# Side-chain swaps in a nanobody against a DsrE family protein

The target was a bacterial DsrE family protein: MGLAMGMVPGFAKTKRKKHWVVFEVNVAGPEAWQGILNNVENLQKAFGCENAEIEVGAHGKGLGLIEKSNEAMQERLKQISDAGVIFAACENTMRRMNVKKADLMPFAITVDSGVDEVVRKQEAGWSYIKAGS

The starting nanobody, numbered sequentially along its chain, was: QVKLEESGGGSVQAGGSLRLSCAASGHTYDYYVMGWFRQVPGKEREGVARILWNGASIWYADSVRDRFTISQDNAKNTVYLQMNSLKLEDTAIYYCTLRYLGSYLPRDDLDVWGQGTQVTVSS

The predicted pose of the binder on its target:
Amino acid sequence: MGLAMGMVPGFAKTKRKKHWVVFEVNVAGPEAWQGILNNVENLQKAFGCENAEIEVGAHGKGLGLIEKSNEAMQERLKQISDAGVIFAACENTMRRMNVKKADLMPFAITVDSGVDEVVRKQEAGWSYIKAGS
Amino acid sequence: QVKLEESGGGSVQAGGSLRLSCAASGHTYDYYVMGWFRQVPGKEREGVARILWNGASIWYADSVRDRFTISQDNAKNTVYLQMNSLKLEDTAIYYCTLRYLGSYLPRDDLDVWGQGTQVTVSS
């Protein structure tokens, strides 16, 4: 019985803390991108995949990270996406660079503005990481 | 505004199979992830499987990876969980979930939950 129940009173049945993290990626270059993805994976390892909700928002020069033409990163991004990380592309950047949704990795979402998305996530309680600078 | 309706639960002997369904109705964003969590009474709920709105990414918990398959039908508003080779430890209440992506809602409002369907595996 672990009557523990009635008598396990107020100490809490603690639930593991869930972490909500948004990365802002606005830099170009495979070395920078690999470092950013290392940090994403390190957070997943540190917190556990079920305990971390991670979004990677790409805008400006960072949009190239999640374009299909970034063949070197396709498999790694797919694995990270399968683990639950959300990649988001800035529509303002896409318009400026004439990038269509079909040019992005298939698991990517689009958001109206990369900067606005970071602001909205922070206001909604997400921790923010500026990646690559 | 979105409502989730689960079905397909029930009782089965160990080694058997069940197929859960979850239909989403109502207003949704273009981007979302749907999936399944399960909970044994008195324990924390745990993720089982999830799939992106377009099927591009799929995740499974290690405990079910080779036995369960999540899929979506042509309408994309319904997901299925095929549960094969069921074990006693799979006994739980299974909840369908939907999470909005790219939304400005507060973290705690991003998830929508179904009412749950019982799966019982007996020896």

All structures and binding effects described here were predicted by computation, not measured in the laboratory.

## Round 1: L52F and R107Y

The predicted effect of L52F with R107Y on binding was negative. In CDR2, F52 lay against target F107 as the leucine had. In CDR3, R107 had rested on target W20, A124, G125 and W126 and hydrogen-bonded to the G125 backbone, whereas the tyrosine kept only W20. The nanobody also shifted, and the cost could not be assigned to either swap alone.

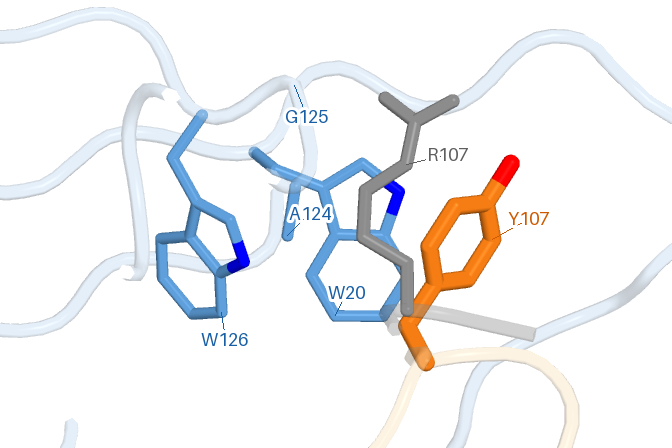
R107Y is shown with the old side chain in gray, the new one in orange, and target W20, A124, G125 and W126 in blue. In every panel, a dashed line is a polar contact in that particular model; the text counts only contacts that most of the models share.

## Round 2: R50Y and L52S

Per the model, R50Y with L52S probably impaired recognition of the target severely. In the baseline's CDR2, R50 hydrogen-bonded to the backbone of target A83, and L52 covered target F107. The variant could not be placed reliably, so I could only infer that it suffered from losing a long hydrogen-bond donor, a hydrophobic contact, or both.

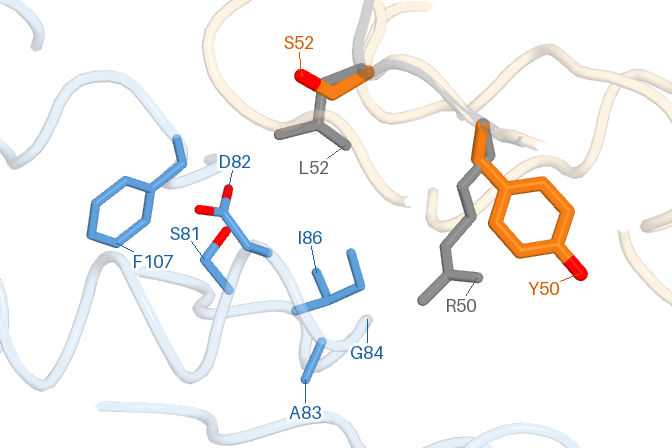
R50Y and L52S are laid onto the earlier design's pose, near target D82, A83, I86 and F107.

## Round 3: L101G

Taken on its own, L101G appeared to disfavor predicted binding strongly. This CDR3 leucine had sat against I86 and I109 on the target's strands, and with glycine no dependable pose emerged. Removing the side chain probably uncovered that hydrophobic patch and may also have loosened the loop.

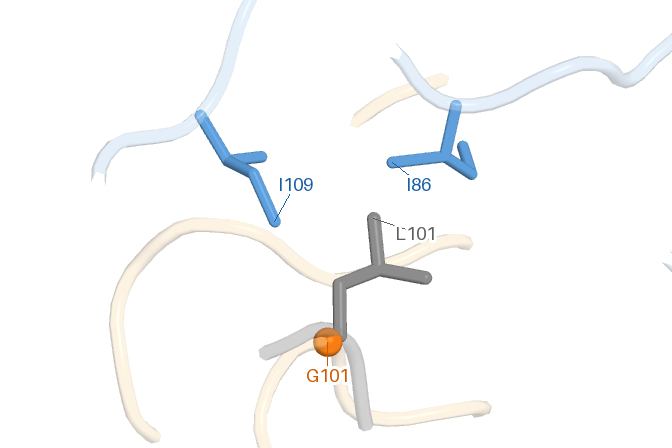
L101G is laid onto the earlier design's pose, beside target I86 and I109.

## Round 4: Y31G and Y104R

The computed effect of Y31G with Y104R was strongly negative. In CDR1, Y31 had lain across target K101, I109 and T110, hydrogen-bonding to K101 and T110, but glycine only grazed I109. In CDR3, Y104 had leaned on target R120, which the new arginine hardly reached, perhaps through charge repulsion. The pose moved, and either loss could have contributed.

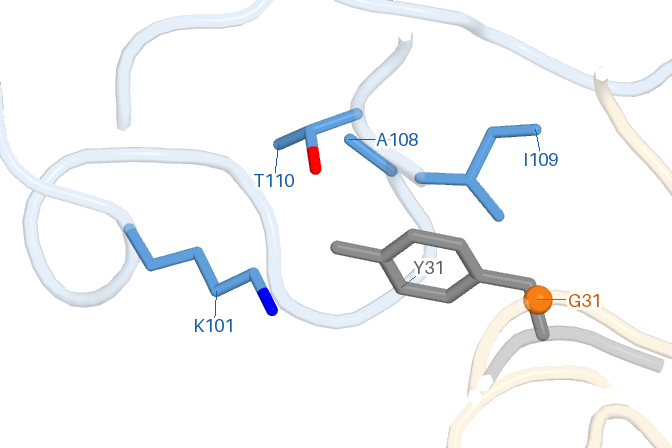
Y31G is shown with target K101, A108, I109 and T110.

## Round 5: Y31W

The model suggested that Y31W probably impaired recognition. Tryptophan kept the packing on target K101 and I109 and the bond to the T110 backbone, but lost the other tyrosine hydrogen bonds and the packing on T110. I inferred that the larger ring fitted this surface less well.

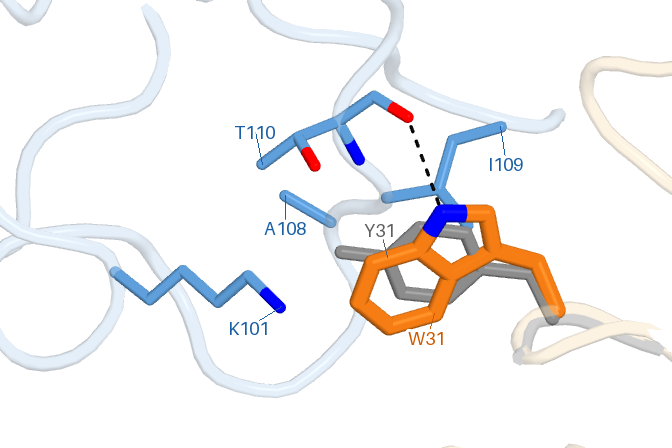
Y31W is shown against target K101, A108, I109 and T110.

## Round 6: D30K and W53Y

Taken together, D30K and W53Y appeared to favor predicted binding, and both entered the baseline. CDR1 position 30 had no lasting target contact before or after. In CDR2, W53 had rested on target I109, while the tyrosine only brushed K101, A108 and I109.

Elsewhere, the backbones of binder G47 and R107 gained hydrogen bonds to target E50 and the A124 backbone, respectively, while binder S57 let go of target D82 and R107 left target W126. These mixed changes did not clearly explain the gain or show which swap supplied it.

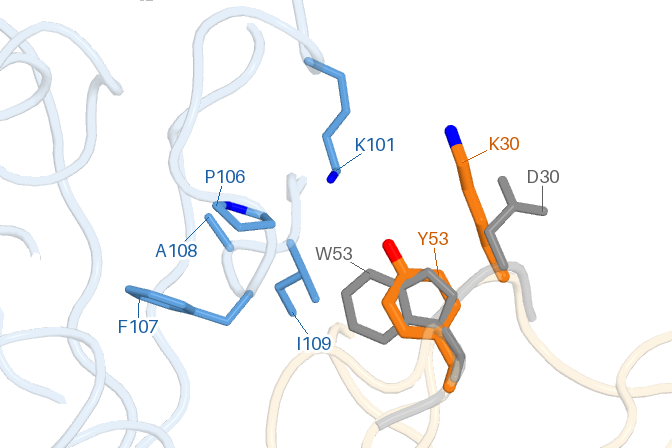
W53Y and D30K are shown with target K101, A108 and I109.

## Round 7: R50L and P106F

The modelled effect of R50L with P106F on binding was strongly negative. In the new baseline, binder R50 formed a salt bridge with target E53, which leucine could not replace. The CDR3 proline had only skimmed target A124, and neither new side chain found a steady partner as the pose shifted. Losing the arginine was a plausible cause, though it was not isolated.

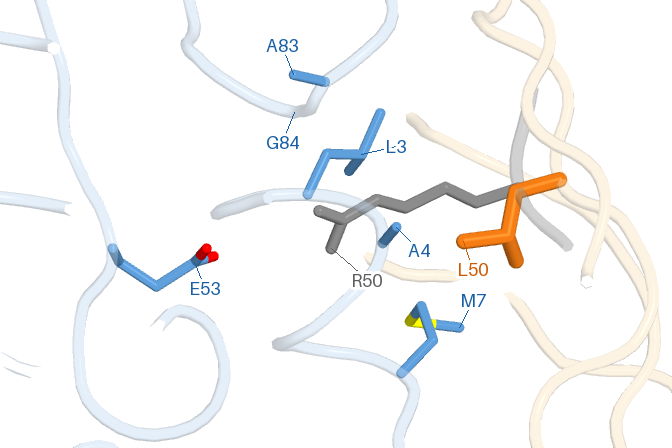
R50L is shown near target E53, A83 and G84.

## Round 8: S57N and P106R

Per the model, S57N with P106R probably impaired recognition badly. In CDR2, N57 kept the serine's contacts with target S81 and added a bond to its backbone, while binder R106 remained at the fringe of target A124. The damage seemed to lie elsewhere: the nanobody moved, breaking hydrogen bonds from its Y31, G47 and I58 to target T110, E50 and D82, respectively.

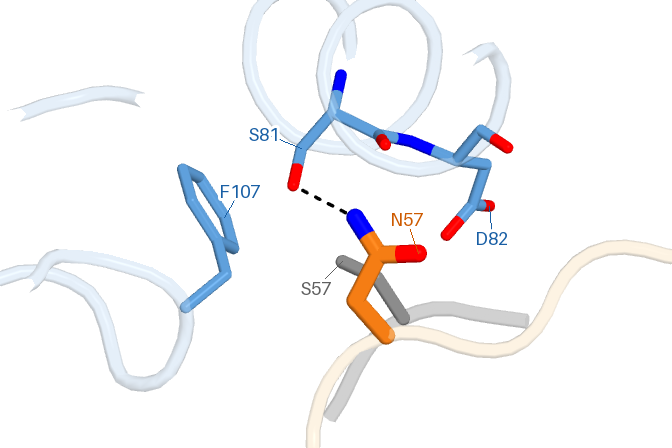
S57N is shown with target S81, D82 and F107.

## Round 9: Y31H and R107P

As a pair, Y31H and R107P appeared to disfavor binding in the model. The smaller histidine held on to target I109 and T110 but lost K101 and the bond to the T110 side chain. Proline lay against target W20, A124 and W126 but, having no hydrogen to donate, lacked the arginine's bonds to the A124 and G125 backbones. Either change could have been responsible.

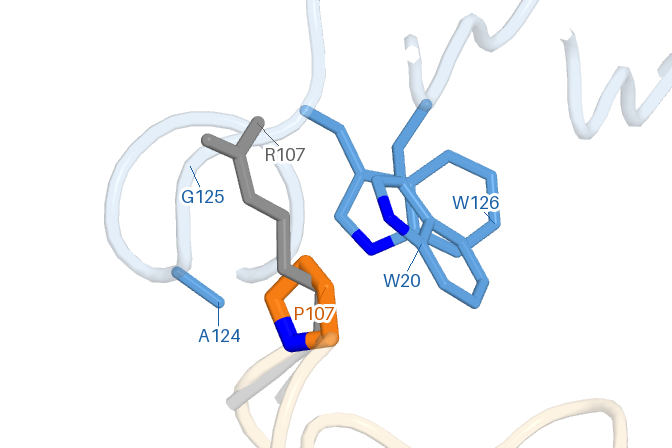
R107P is shown with target W20, A124, G125 and W126.

## Round 10: Y104L

The predicted effect of Y104L on binding was about neutral, and the baseline kept its tyrosine. Leucine gave up the hydrogen bond to the backbone of target D112, but still lay along E117 and R120 and also reached K121. Nonpolar contact with the stems of these charged helix residues seemed sufficient.

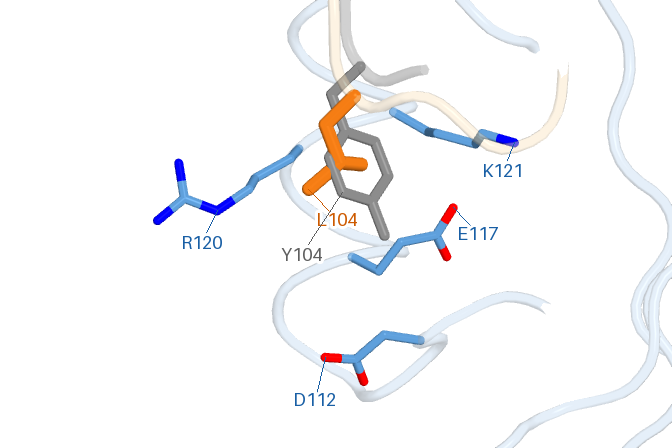
Y104L is shown with target D112, E117, R120 and K121.

## Round 11: D111Y

Taken on its own, D111Y appeared to favor predicted binding, and it joined the baseline. The CDR3 aspartate had no stable partner, whereas tyrosine settled against target W20 and E53 and hydrogen-bonded to E53. Binder R99 came off target W20 and no longer sat close to the like-charged target K18, and the bond from binder G47 to target E50 disappeared. Tyrosine probably suited this spot by offering a ring to the tryptophan and a hydroxyl to the carboxylate.

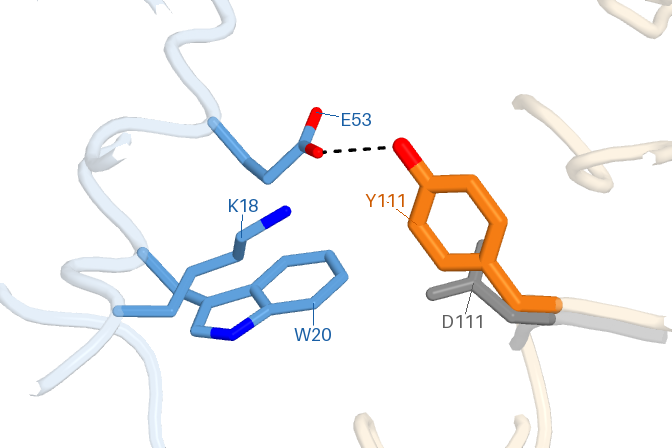
D111Y is shown with target K18, W20 and E53.

## Round 12: R50Y and S57R

The computed effect of R50Y with S57R was strongly negative. Y50 lost the arginine's bond to the backbone of target A83 and found no replacement. R57 kept the serine's bonding to target S81 and spread over S81, D82 and F107, but the pose shifted and its neighbors I58 and W59 lost target D82. Extra contacts at one position evidently did not offset the disruption around it.

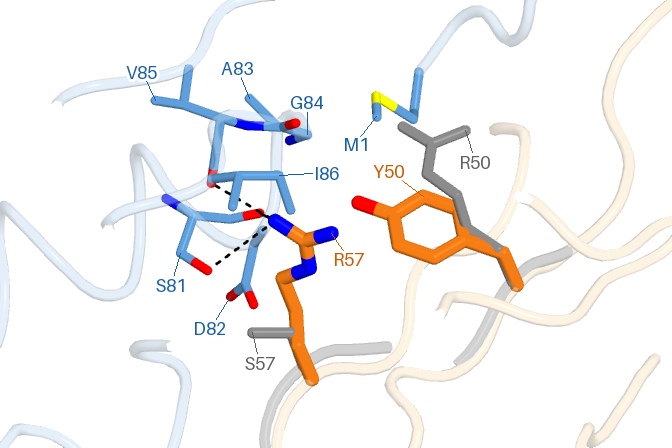
S57R and R50Y are shown with target S81, D82 and A83.

## Round 13: Y31F

Per the model, Y31F probably left recognition intact, and tyrosine stayed in the baseline. Phenylalanine preserved the packing on target K101, I109 and T110 without the hydrogen bonds to T110. Given that tryptophan had kept a hydrogen bond and still fared worse, the fit of the six-membered ring seemed to matter more than the hydroxyl.

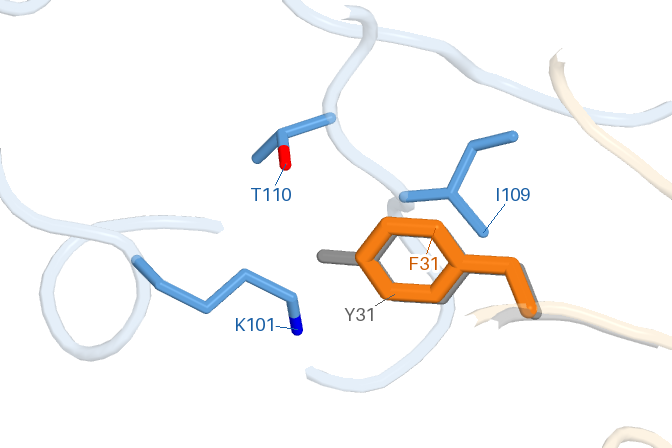
Y31F is shown against target K101, I109 and T110.

## Round 14: R107S

By itself, R107S appeared to disfavor modelled binding. Serine still touched target W20 but lost A124 and G125, including the hydrogen bond to the G125 backbone. Tyrosine and proline had also lacked that bond, which suggested that arginine's value lay in carrying a donor on a long, flexible arm.

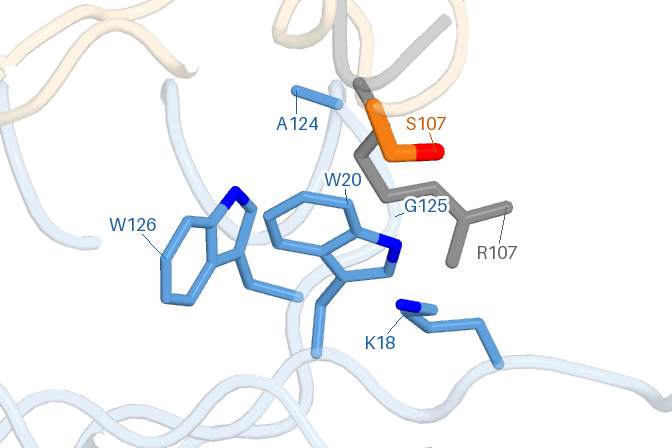
R107S is shown with target W20, A124, G125 and W126.

## Round 15: V33S and Y111D

The predicted effect of V33S with Y111D was negative. In CDR1, serine lost the valine's glancing contact with target I86, and binder L101 slipped off target I109. Restoring aspartate at 111 erased that position's contacts with target W20 and E53, and binder R99 again lay near target K18. Undoing round 11 could account for the decline, so the role of V33S remained unclear.

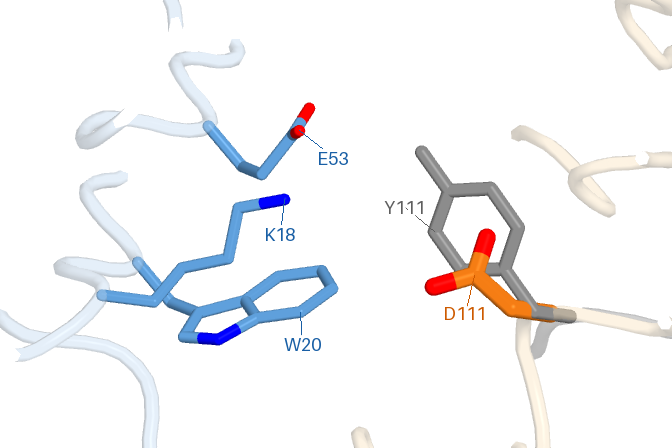
Y111D is shown with target K18, W20 and E53.

## Round 16: P106A

In the model, P106A probably left recognition much as it was, and the swap was not carried forward. The binder's proline had only brushed target A124, and alanine made no steady contact. Proline therefore seemed dispensable, although this did not establish that the bulkier residues of rounds 7 and 8 were harmless.

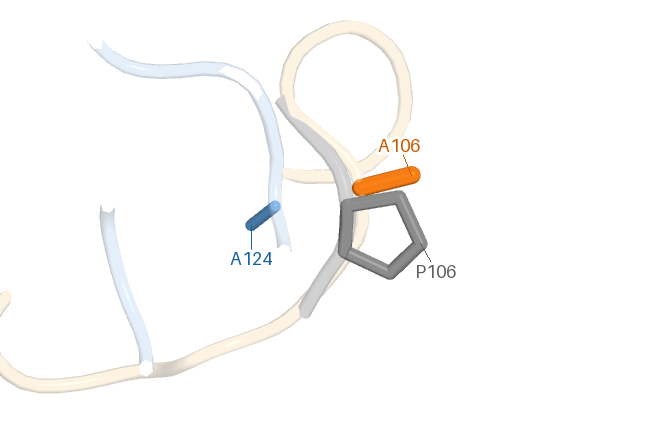
P106A is shown beside target A124.

## Round 17: Y31G

Taken alone, Y31G appeared to disfavor predicted binding. Glycine lost all the tyrosine's contacts with target K101, I109 and T110. Binder K30 gained a salt bridge to target E91, and binder S57 added hydrogen bonds to target S81 and D82, but these apparently could not make up for the missing ring.

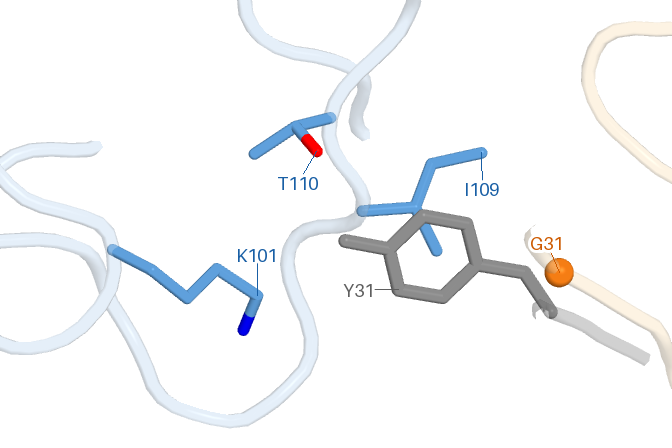
Y31G is shown with target K101, I109 and T110.

## Round 18: V33I and L110F

The computed effect of V33I with L110F on binding was negative. I33 only grazed target I86, as valine had, and F110 in CDR3 lay on target W20 and W126, as leucine had. Binder S57 gained hydrogen bonds, while Y104 lost its bond to target D112, a loss also seen with neutral swaps. The contacts did not explain the result.

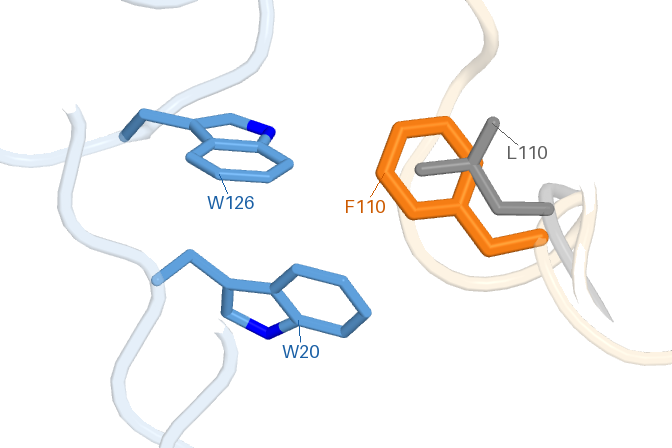
L110F is shown against target W20 and W126.

## The best design and what the target wants

The best design carried D30K, W53Y and D111Y. It was predicted to be far better than the start, with a confidently modelled interface.

Its sequence was: QVKLEESGGGSVQAGGSLRLSCAASGHTYKYYVMGWFRQVPGKEREGVARILYNGASIWYADSVRDRFTISQDNAKNTVYLQMNSLKLEDTAIYYCTLRYLGSYLPRDDLYVWGQGTQVTVSS

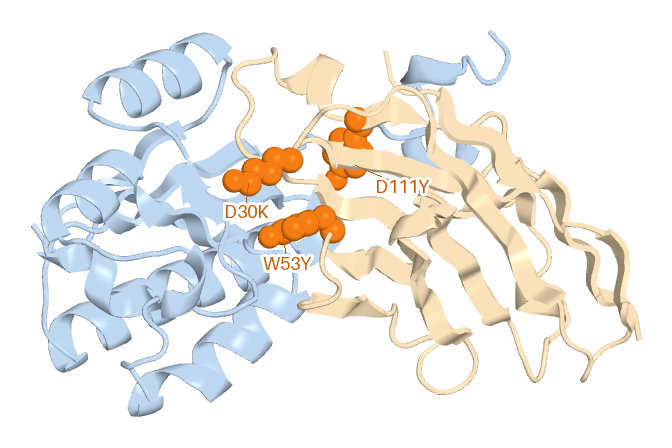
The whole final complex is shown with the target in pale blue, the binder in pale orange, and the D30K, W53Y and D111Y side chains as orange spheres.

The predictions favored hydrophobic cover for the target's strands, with binder L101 on target I86 and I109, and tyrosine or phenylalanine at binder position 31 on target K101, I109 and T110. Around target W20, they favored binder Y111, which also bonded to target E53, and binder R107, which reached the backbone of target G125. Binder L110 and the salt bridge from binder R99 to target E53 completed that patch, though neither was tested alone.

In CDR2, the predictions favored keeping R50, L52 and S57 against target A83, F107 and S81, respectively. That evidence came only from paired swaps, as did the support for binder K30 and Y53. The binder tolerated leucine at 104 and alanine at 106.

The changes to avoid in the binder, by these predictions, were glycine at 101 or 31, tryptophan at 31 and serine at 107. Replacing R50 also looked risky, since every pair that did so fared far worse.